Biochemist: A leucine in one of the target's loops has residues from both antibody chains gathered around it. The target is a helix-turn-helix domain-containing protein from Pseudomonadota, and the binder is an Fv, numbered sequentially along each chain.

The target sequence is MKDDKTPAPLAYSPLDAARRLGVGRSTIYELIKSGDLEVSKLGQRTLIHADSCDRVLEKFRVKSSSRA

The starting Fv is VH: EVQLVESGGGLVQPGGSLRLSCAASGFTFSKYWMSWVRQAPGKGLEWVANISPKSGSTYYLDSLKGRFTISRDNAKNSLYLQMNSLRAEDTAVYYCARFDPYYFKGLDPWGQGTLVTVSS VL: DIQMTQSPSSLSASVGDRVTITCRASQGIIILLAWYQQKPGKAPKLLLYAANKLQSGVPSRFSGSGSGTDFTLTISSLQPEDFATYYCQQIYSGSGTFGQGTKVEIK

In silico complex, binder last:
């Protein structure tokens, strides 16, 4: 048995997604609108799919090299 | 009609291996997480393993890691559990179940279960 | 893994009683908790998901509450068909762990 770490979540709240991506809440909602973040609505709560956060993180890693 | 049917249970000696199957019908199998859950006679439910819709992620009960492997074949609408180095404490009814990733619902439906007995 | 602790392990109650079962997660799981009912010889049945949402066909006497780490299942007026074992499950992580169960018995 080699894994002591807590399993990754399947979903984040918008706040937790912002923390994970290192961005503000307005950027989270922009990413939702663009379709880069996938969500599910559970009543009034918005749950952001964790795998879409991972895809955004990978996308930003590749595209984070600035022209500067 | 949504259905899950487990098969492959039976009597096996300690140290042996067994492969469980779960045939799915009535829904788009490739869109759902799938789970194996077991229940030893007279005991509670114990989660065994989960697999993501496209097999990108697998999760196991810590004590079973290295002995059990969950897999799926989306072309065949089938879920599998390969169980190796079986022990008496692995004796249980094994259920497969579906998780709805769009709504993060619980497990629904469940199969009828298949009994695995590990005994000399 | 995220540990799920149910309380009590068992209880005895009469028809018409209000029954409350609690489930505590070892870390925050937002509202990603499901409740199941299991009768002897049967597969478990989903009762509630997202902490408080009733699955189709489940009587309204069942209700759920909670968020974060502390959750409850309430049966407002226990019926004869409600004598069963109840399980919670976190569906927050890919590990999907269950509580140990609560057996509700007729007094």
């Amino acid at each position: 048995m080699k894994d002591d770490k807590t399993p990754a979540p399947l979903a984040y709240s918008p706040l937790d997604a912002a923390r994970r991506l290192g961005v503000g809440r307005s950027t989270i909602y922009e990413l939702i609108k663009s379709g880069d973040l996938e969500v599910s609505k559970l009543g009034q709560r918005t749950l952001i799919h964790a795998d879409s956060c991972d895809r955004v993180l990978e996308k930003f890693r590749v595209k984070s090299s600035s022209r500067a | 009609e949504v259905q899950l049917v487990e098969s492959g249970g039976g009597l096996v000696q300690p140290g042996g291996s067994l492969r469980l199957s779960c045939a799915a019908s009535g829904f788009t199998f490739s869109k759902y997480w799938m789970s194996w859950v077991r229940q030893a006679p007279g005991k509670g439910l114990e989660w065994v393993a989960n697999i993501s819709p496209k097999s990108g992620s697998t999760y196991y009960l810590d004590s079973l890691k290295g002995r059990f492997t969950i897999s799926r074949d989306n072309a065949k609408n089938s879920l599998y559990l390969q169980m190796n180095s079986l022990r008496a404490e692995d004796t249980a009814v094994y259920y497969c179940a579906r998780f709805d990733p769009y709504y993060f619902k619980g497990l629904d439906p469940w199969g009828q279960g298949t009994l695995v007995t590990v005994s000399s | 893994d995220i540990q799920m602790t149910q309380s009590p392990s068992s209880l005895s109650a009469s028809v018409g009683d209000r029954v409350t079962i609690t489930c505590r997660a070892s870390q925050g799981i937002i509202i990603l908790l499901a409740w199941y009912q299991q009768k002897p010889g049967k597969a478990p049945k989903l009762l509630l998901y997202a902490a408080n949402k009733l699955q189709s066909g489940v009587p309204s006497r069942f209700s759920g509450s909670g968020s974060g780490t502390d959750f409850t299942l309430t049966i407002s007026s226990l019926q004869p068909e409600d004598f069963a074992t109840y399980y919670c499950q976190q569906i927050y992580s890919g590990s999907g762990t269950f509580g140990q169960g609560t057996k509700v018995e007729i007094k």

Structural biologist: That is target Leu10. VH Trp33, Phe99 and Phe104 lie against it, and VL Tyr92 forms a backbone-to-backbone hydrogen bond with it. Nearby, VL residues cover the target's strand residues Leu42, Arg45 and Leu47. All structures and binding changes here are computed, not measured. Each design is compared with its parent, the best so far.

Biochemist: Would VL Leu32Arg/Tyr92Phe make binding worse or better?

Structural biologist: Worse, by prediction. In the parent, Leu32 meets target Leu47 and Tyr92 rests on target Pro9. The variant cannot be placed reliably, so its contacts are unknown. A charge against a leucine is a plausible problem, but this pair doesn't separate the mutations.

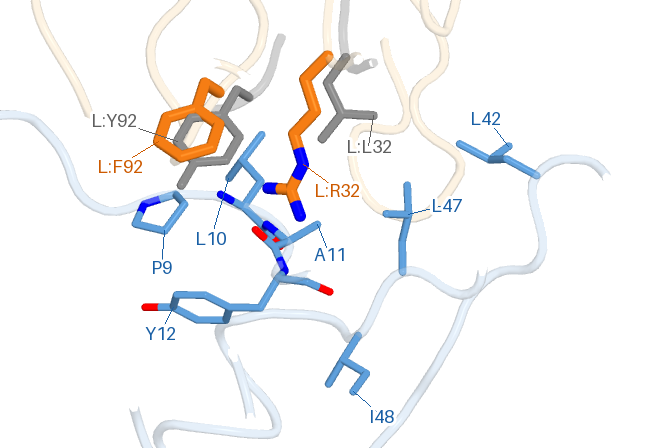
VL Leu32Arg/Tyr92Phe, overlaid on the parent's pose near target Pro9, Leu10 and Leu47, with old side chains gray, new ones orange and target residues blue. Dashes in these pictures mark polar contacts in a single prediction; only those that persist from model to model count as bonds in the text.

Biochemist: If VH Tyr102Lys/VL Ser93Thr were built, would it beat the parent?

Structural biologist: Most likely, yes, the prediction says. VH 102 trades a backbone hydrogen bond to target Ser40 for contact with His49. Thr93 keeps the serine's contact with target Pro7 and adds Ala8, perhaps through its extra methyl group. Either could be responsible, and both carry forward.

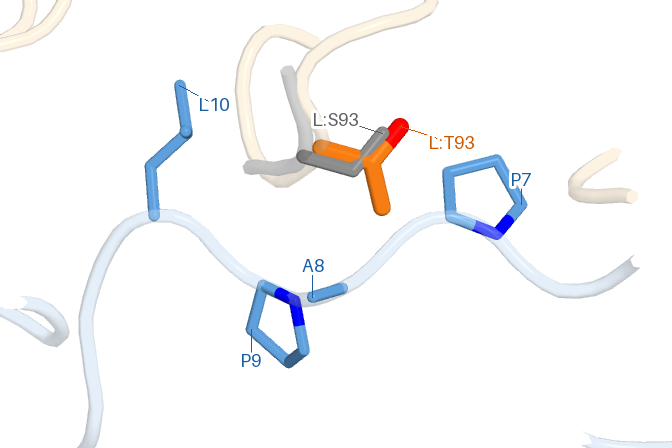
VL Ser93Thr beside target Pro7 and Ala8.

Biochemist: Is binding preserved, improved or reduced after VL Ile30Val/Thr93Tyr?

Structural biologist: Greatly reduced in the prediction. The parent's Ile30 touches target Tyr12, Ser13 and Leu47, while Thr93 fits against Pro7 and Ala8. No trustworthy complex emerges for the variant. Valine may reach too little of its patch, or tyrosine may crowd the loop.

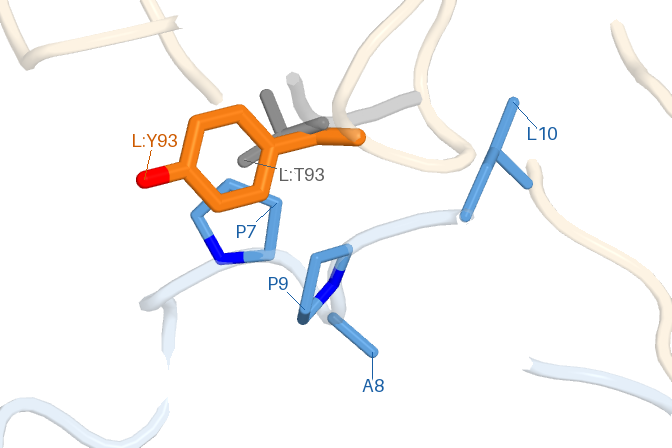
VL Thr93Tyr near target Pro7, Ala8 and Pro9.

Biochemist: Would VH Lys102Gly/VL Tyr92His/Thr93Ala help or hurt?

Structural biologist: It is predicted to hurt badly, and its placement is uncertain. Glycine removes the side chain that meets target His49, histidine puts a smaller, more polar ring by Pro9, and alanine offers less to Pro7 and Ala8. The losses may add up.

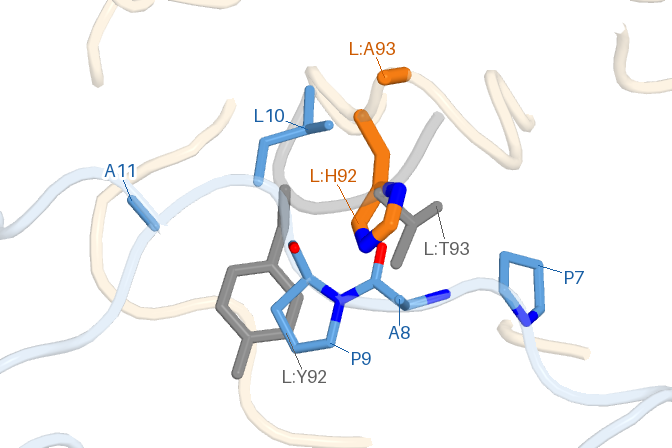
VL Tyr92His/Thr93Ala, superimposed on the parent's pose along target Pro7 to Ala11.

Biochemist: Would a design with VL Lys53Leu outdo the parent?

Structural biologist: Yes, it is expected to. Both residues touch target Leu42, but leucine offers a branched hydrocarbon with no charge, which probably suits that greasy neighbor better. Elsewhere, VL Asp1 gains a backbone hydrogen bond with target Lys5, and VL Ser95 leaves Pro7. This becomes the parent.

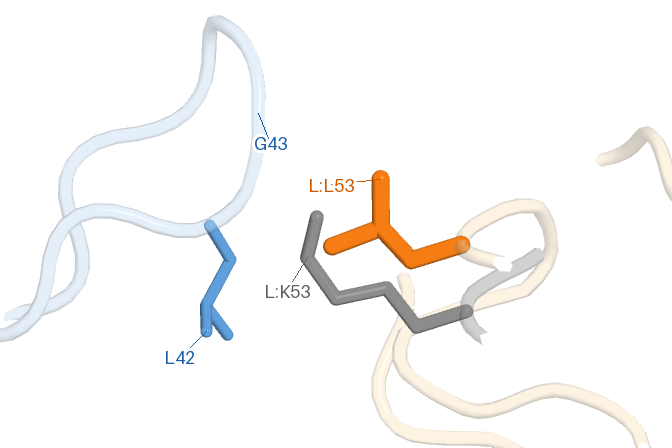
VL Lys53Leu beside target Leu42 and Gly43.

Biochemist: Does VL Ile31Tyr/Tyr92Phe preserve, improve or reduce binding?

Structural biologist: Predicted binding is preserved. Tyr31 keeps target Arg45 and adds Leu47, while Phe92 retains the tyrosine's contacts. VL Ala50 and Asn52 gain hydrogen bonds to Arg45. However, VL Ile30 loses Leu47, and VH Phe104 shifts from Ser40 and Leu42 toward Leu47. The gains and losses seem to cancel, and the parent stays.

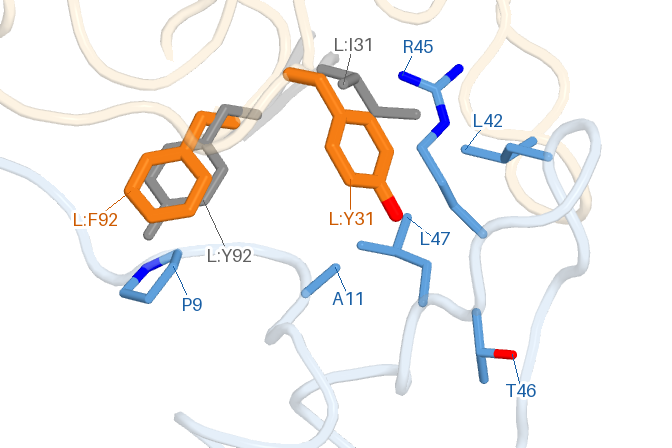
VL Ile31Tyr/Tyr92Phe with target Pro9, Arg45 and Leu47.

Biochemist: Would binding be worse or better with VH Phe104Tyr/VL Tyr92Gly/Thr93Ile?

Structural biologist: Far worse, as modelled. The parent's Phe104 spans target Leu10, Ala11, Ser40, Leu42 and His49, so a hydroxyl enters a closely surrounded spot. Gly92 removes the ring on Pro9 and may loosen the backbone that bonds to Leu10, while Ile93 adds bulk by Pro7. Without a dependable structure, the blame can't be assigned.

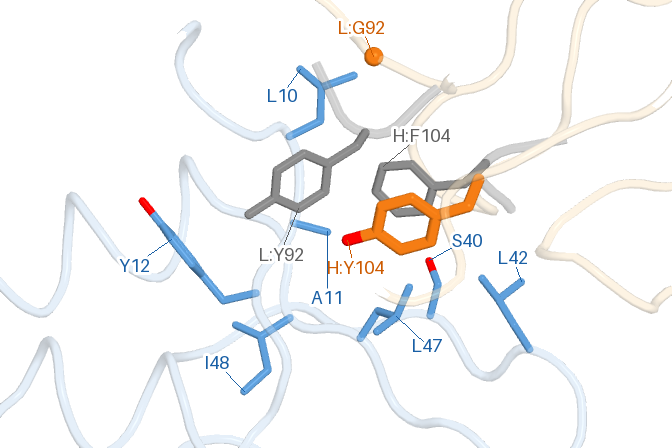
VH Phe104Tyr/VL Tyr92Gly, laid over the parent's pose near target Leu10, Ala11, Ser40 and Leu42.

Biochemist: Supposing VL Ile31Lys were made, would it beat the parent?

Structural biologist: Probably not; it is predicted to fall far short. Ile31 lies against target Arg45, and with lysine no convincing arrangement is found. I infer repulsion between the positive charges, since uncharged tyrosine was accommodated here. Arginine has a hydrocarbon stem that a nonpolar neighbor can lean on.

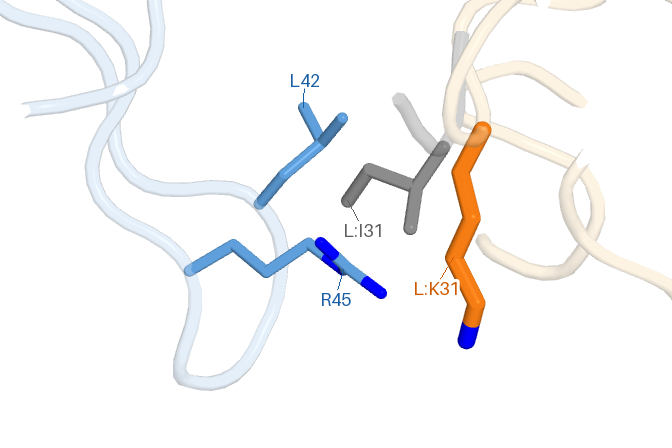
VL Ile31Lys near target Leu42 and Arg45.

Biochemist: Is binding preserved, improved or reduced by VH Tyr103Glu?

Structural biologist: Preserved, in the calculation. The tyrosine only grazes target Ser40 and Leu42, and glutamate just brushes Leu42, so the ring apparently contributes little. VH Lys102 gains a salt bridge with target Glu38, but that brings no clear advantage, and the parent is kept.

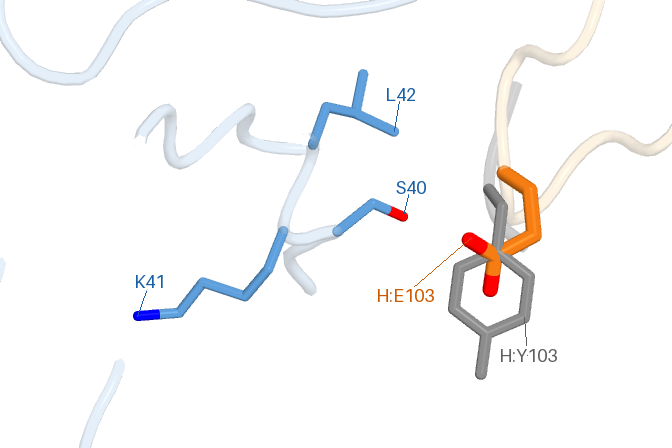
VH Tyr103Glu by target Ser40, Lys41 and Leu42.

Biochemist: Would VH Phe104Tyr/VL Ile31Phe weaken binding or strengthen it?

Structural biologist: The prediction is weaker binding. Tyr104 keeps target Leu10 and Ala11, hydrogen-bonds to the Leu10 backbone and reaches Leu47, but gives up Ser40, Leu42 and His49. Phe31 adds Leu42 and Leu47 to its Arg45 contact, while VL Ile30 loses Tyr12 and Leu47. The new rings may be displacing contacts worth more than those they bring.

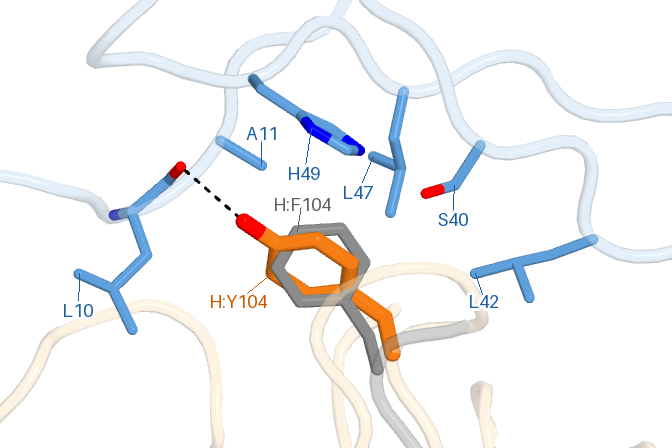
VH Phe104Tyr among target Leu10, Ala11, Ser40, Leu42, Leu47 and His49.

Biochemist: If someone built VH Phe104Met/VL Leu53Met, would it come out ahead?

Structural biologist: Probably not; it is computed to fall short. Met104 holds target Leu10 and Leu42 but loses Ala11, Ser40 and His49. Met53 leaves Leu42 and only skims Gly43. Both remain hydrophobic, which suggests that shape matters too: a flexible chain need not fill the space of a ring or a branched leucine.

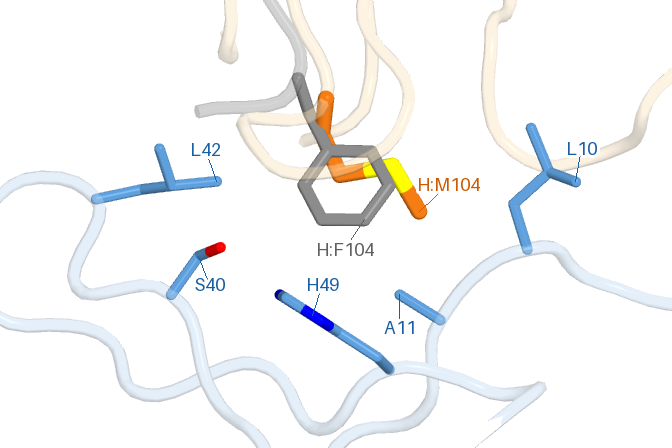
VH Phe104Met with target Leu10, Ala11, Ser40, Leu42 and His49.

Biochemist: After VL Ile30Met/Leu32Gln/Leu53Asp, is binding preserved, improved or reduced?

Structural biologist: Sharply reduced, by prediction, with no credible docking. In the parent, Ile30 covers target Tyr12 and Leu47, Leu32 also meets Leu47, and Leu53 meets Leu42. An amide and a carboxylate are probably poor partners for those leucines, though no single mutation is isolated.

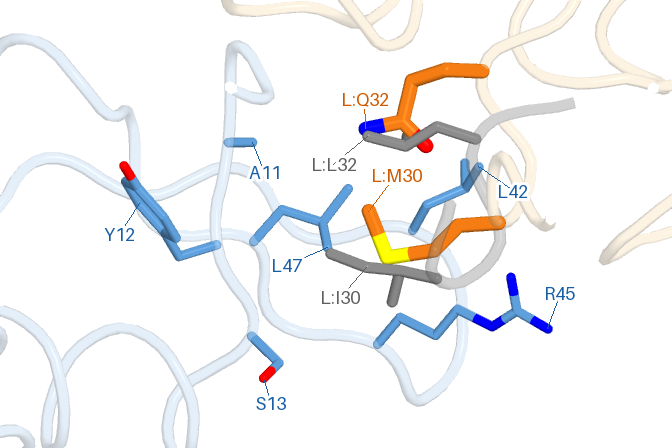
VL Ile30Met/Leu32Gln near target Tyr12, Leu42 and Leu47.

Biochemist: Would VL Tyr92Phe alone be worse or better?

Structural biologist: Neither, as predicted, so the parent stands. Phenylalanine keeps the contact with target Pro9 and the backbone bond with Leu10, although VH Trp33 slips off Leu10. The hydroxyl seems dispensable. That points toward Leu32Arg as the trouble in the first design, albeit on a different parent.

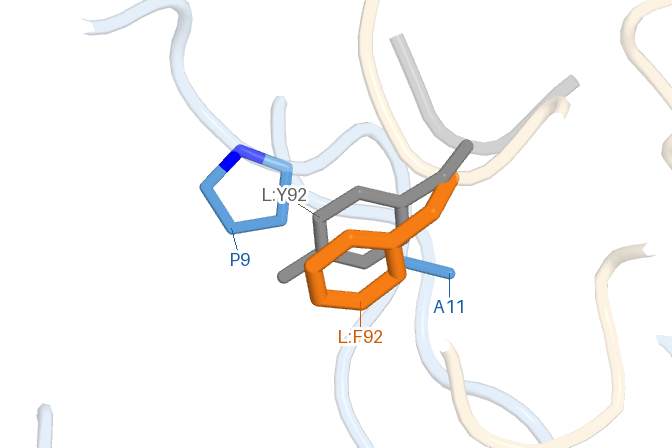
VL Tyr92Phe beside target Pro9 and Ala11.

Biochemist: Would a VH Phe104Leu/VL Ile31Gly design surpass the parent?

Structural biologist: Probably not; its modelled binding is weaker. Leu104 touches target Ser40, Leu42 and Leu47 but abandons Leu10, Ala11 and His49. Gly31 hardly reaches Arg45, and the VL Asp1 bond to target Lys5 disappears. Both smaller residues plausibly leave too much surface uncovered.

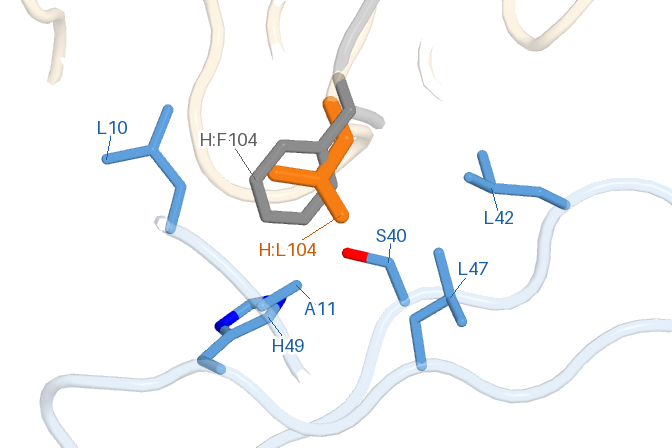
VH Phe104Leu amid target Leu10, Ser40, Leu42, Leu47 and His49.

Biochemist: Does VH Tyr103Phe/VL Tyr92Phe/Thr93Ser preserve, improve or reduce binding?

Structural biologist: It reduces predicted binding. Phe103 stays peripheral and Phe92 keeps the tyrosine's contacts, but Ser93 loses target Ala8 while retaining Pro7. VH Trp33 again leaves Leu10, while VH Phe104 gains Leu47 and VL Ile2 gains Pro7. Since Tyr92Phe alone is neutral, I suspect the missing threonine methyl, without ruling out Phe103.

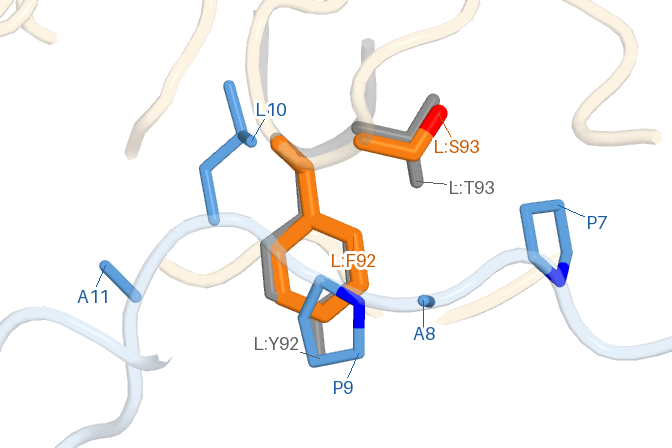
VL Tyr92Phe/Thr93Ser along target Pro7, Ala8, Pro9 and Leu10.

Biochemist: Would VH Pro101Val/Tyr103Glu/VL Gly94Pro make binding worse or better?

Structural biologist: Better, the prediction says, so all three carry forward. Pro101 only brushed target His49, whereas valine settles against Leu10. Gly94 scarcely met Ala8 and Leu10, whereas proline rests on Pro7 and Leu10 and may stiffen its own loop. Glu103 remains marginal and was neutral alone, so the added cover on Leu10 is the likelier explanation. VH Lys102 also gains a backbone hydrogen bond to His49, and VL Ser95 regains Pro7. Against that, VL Thr93 loses Ala8, and VH Asp62 comes near the like-charged target Asp3.

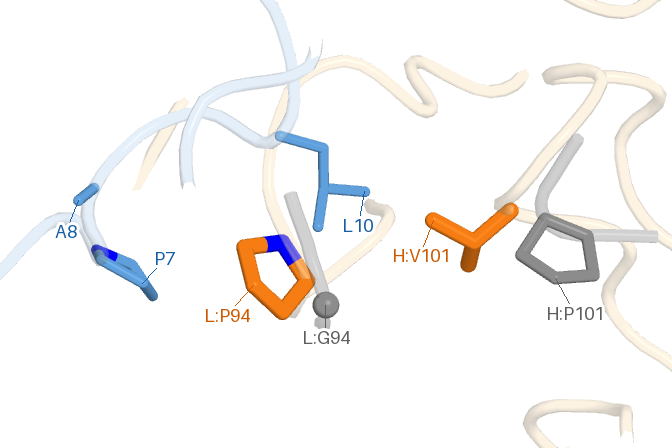
VH Pro101Val/VL Gly94Pro with target Pro7, Ala8 and Leu10.

Biochemist: Which design is best overall?

Structural biologist: That last one, carrying VH Pro101Val/Tyr102Lys/Tyr103Glu and VL Lys53Leu/Ser93Thr/Gly94Pro. It is predicted to bind far better than the start, with moderate confidence in the modelled interface.

Its sequence is VH: EVQLVESGGGLVQPGGSLRLSCAASGFTFSKYWMSWVRQAPGKGLEWVANISPKSGSTYYLDSLKGRFTISRDNAKNSLYLQMNSLRAEDTAVYYCARFDVKEFKGLDPWGQGTLVTVSS VL: DIQMTQSPSSLSASVGDRVTITCRASQGIIILLAWYQQKPGKAPKLLLYAANLLQSGVPSRFSGSGSGTDFTLTISSLQPEDFATYYCQQIYTPSGTFGQGTKVEIK

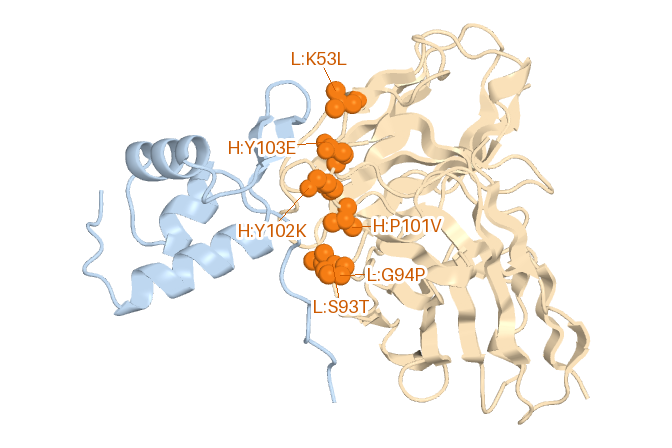
The whole final complex, with the target pale blue, the binder pale orange and side chains that differ from the start shown as orange spheres.

Biochemist: So what does this target want from a binder?

Structural biologist: The predictions favor close nonpolar cover of target Leu10, here from VH Trp33, Phe99, Val101 and Phe104 and VL Pro94. Phenylalanine looks best at VH 104, bridging that loop and the strand, although its replacements always came with other mutations. VL 92 suits tyrosine or phenylalanine, with the ring on target Pro9 and the backbone bonded to Leu10.

Around target Leu42, Arg45 and Leu47, they favor uncharged, hydrophobic side chains: VL Ile30, Ile31, Leu32 and Leu53. Threonine is a reasonable choice at VL 93. Charge fits at the edge, where VH Lys102 pairs with target Glu38 and VH 103 tolerates glutamate.

They argue against a positive charge at VL 31 beside target Arg45 and, less directly, against polar groups facing the strand leucines, shrinking the central side chains, or adding bulk that displaces existing contacts.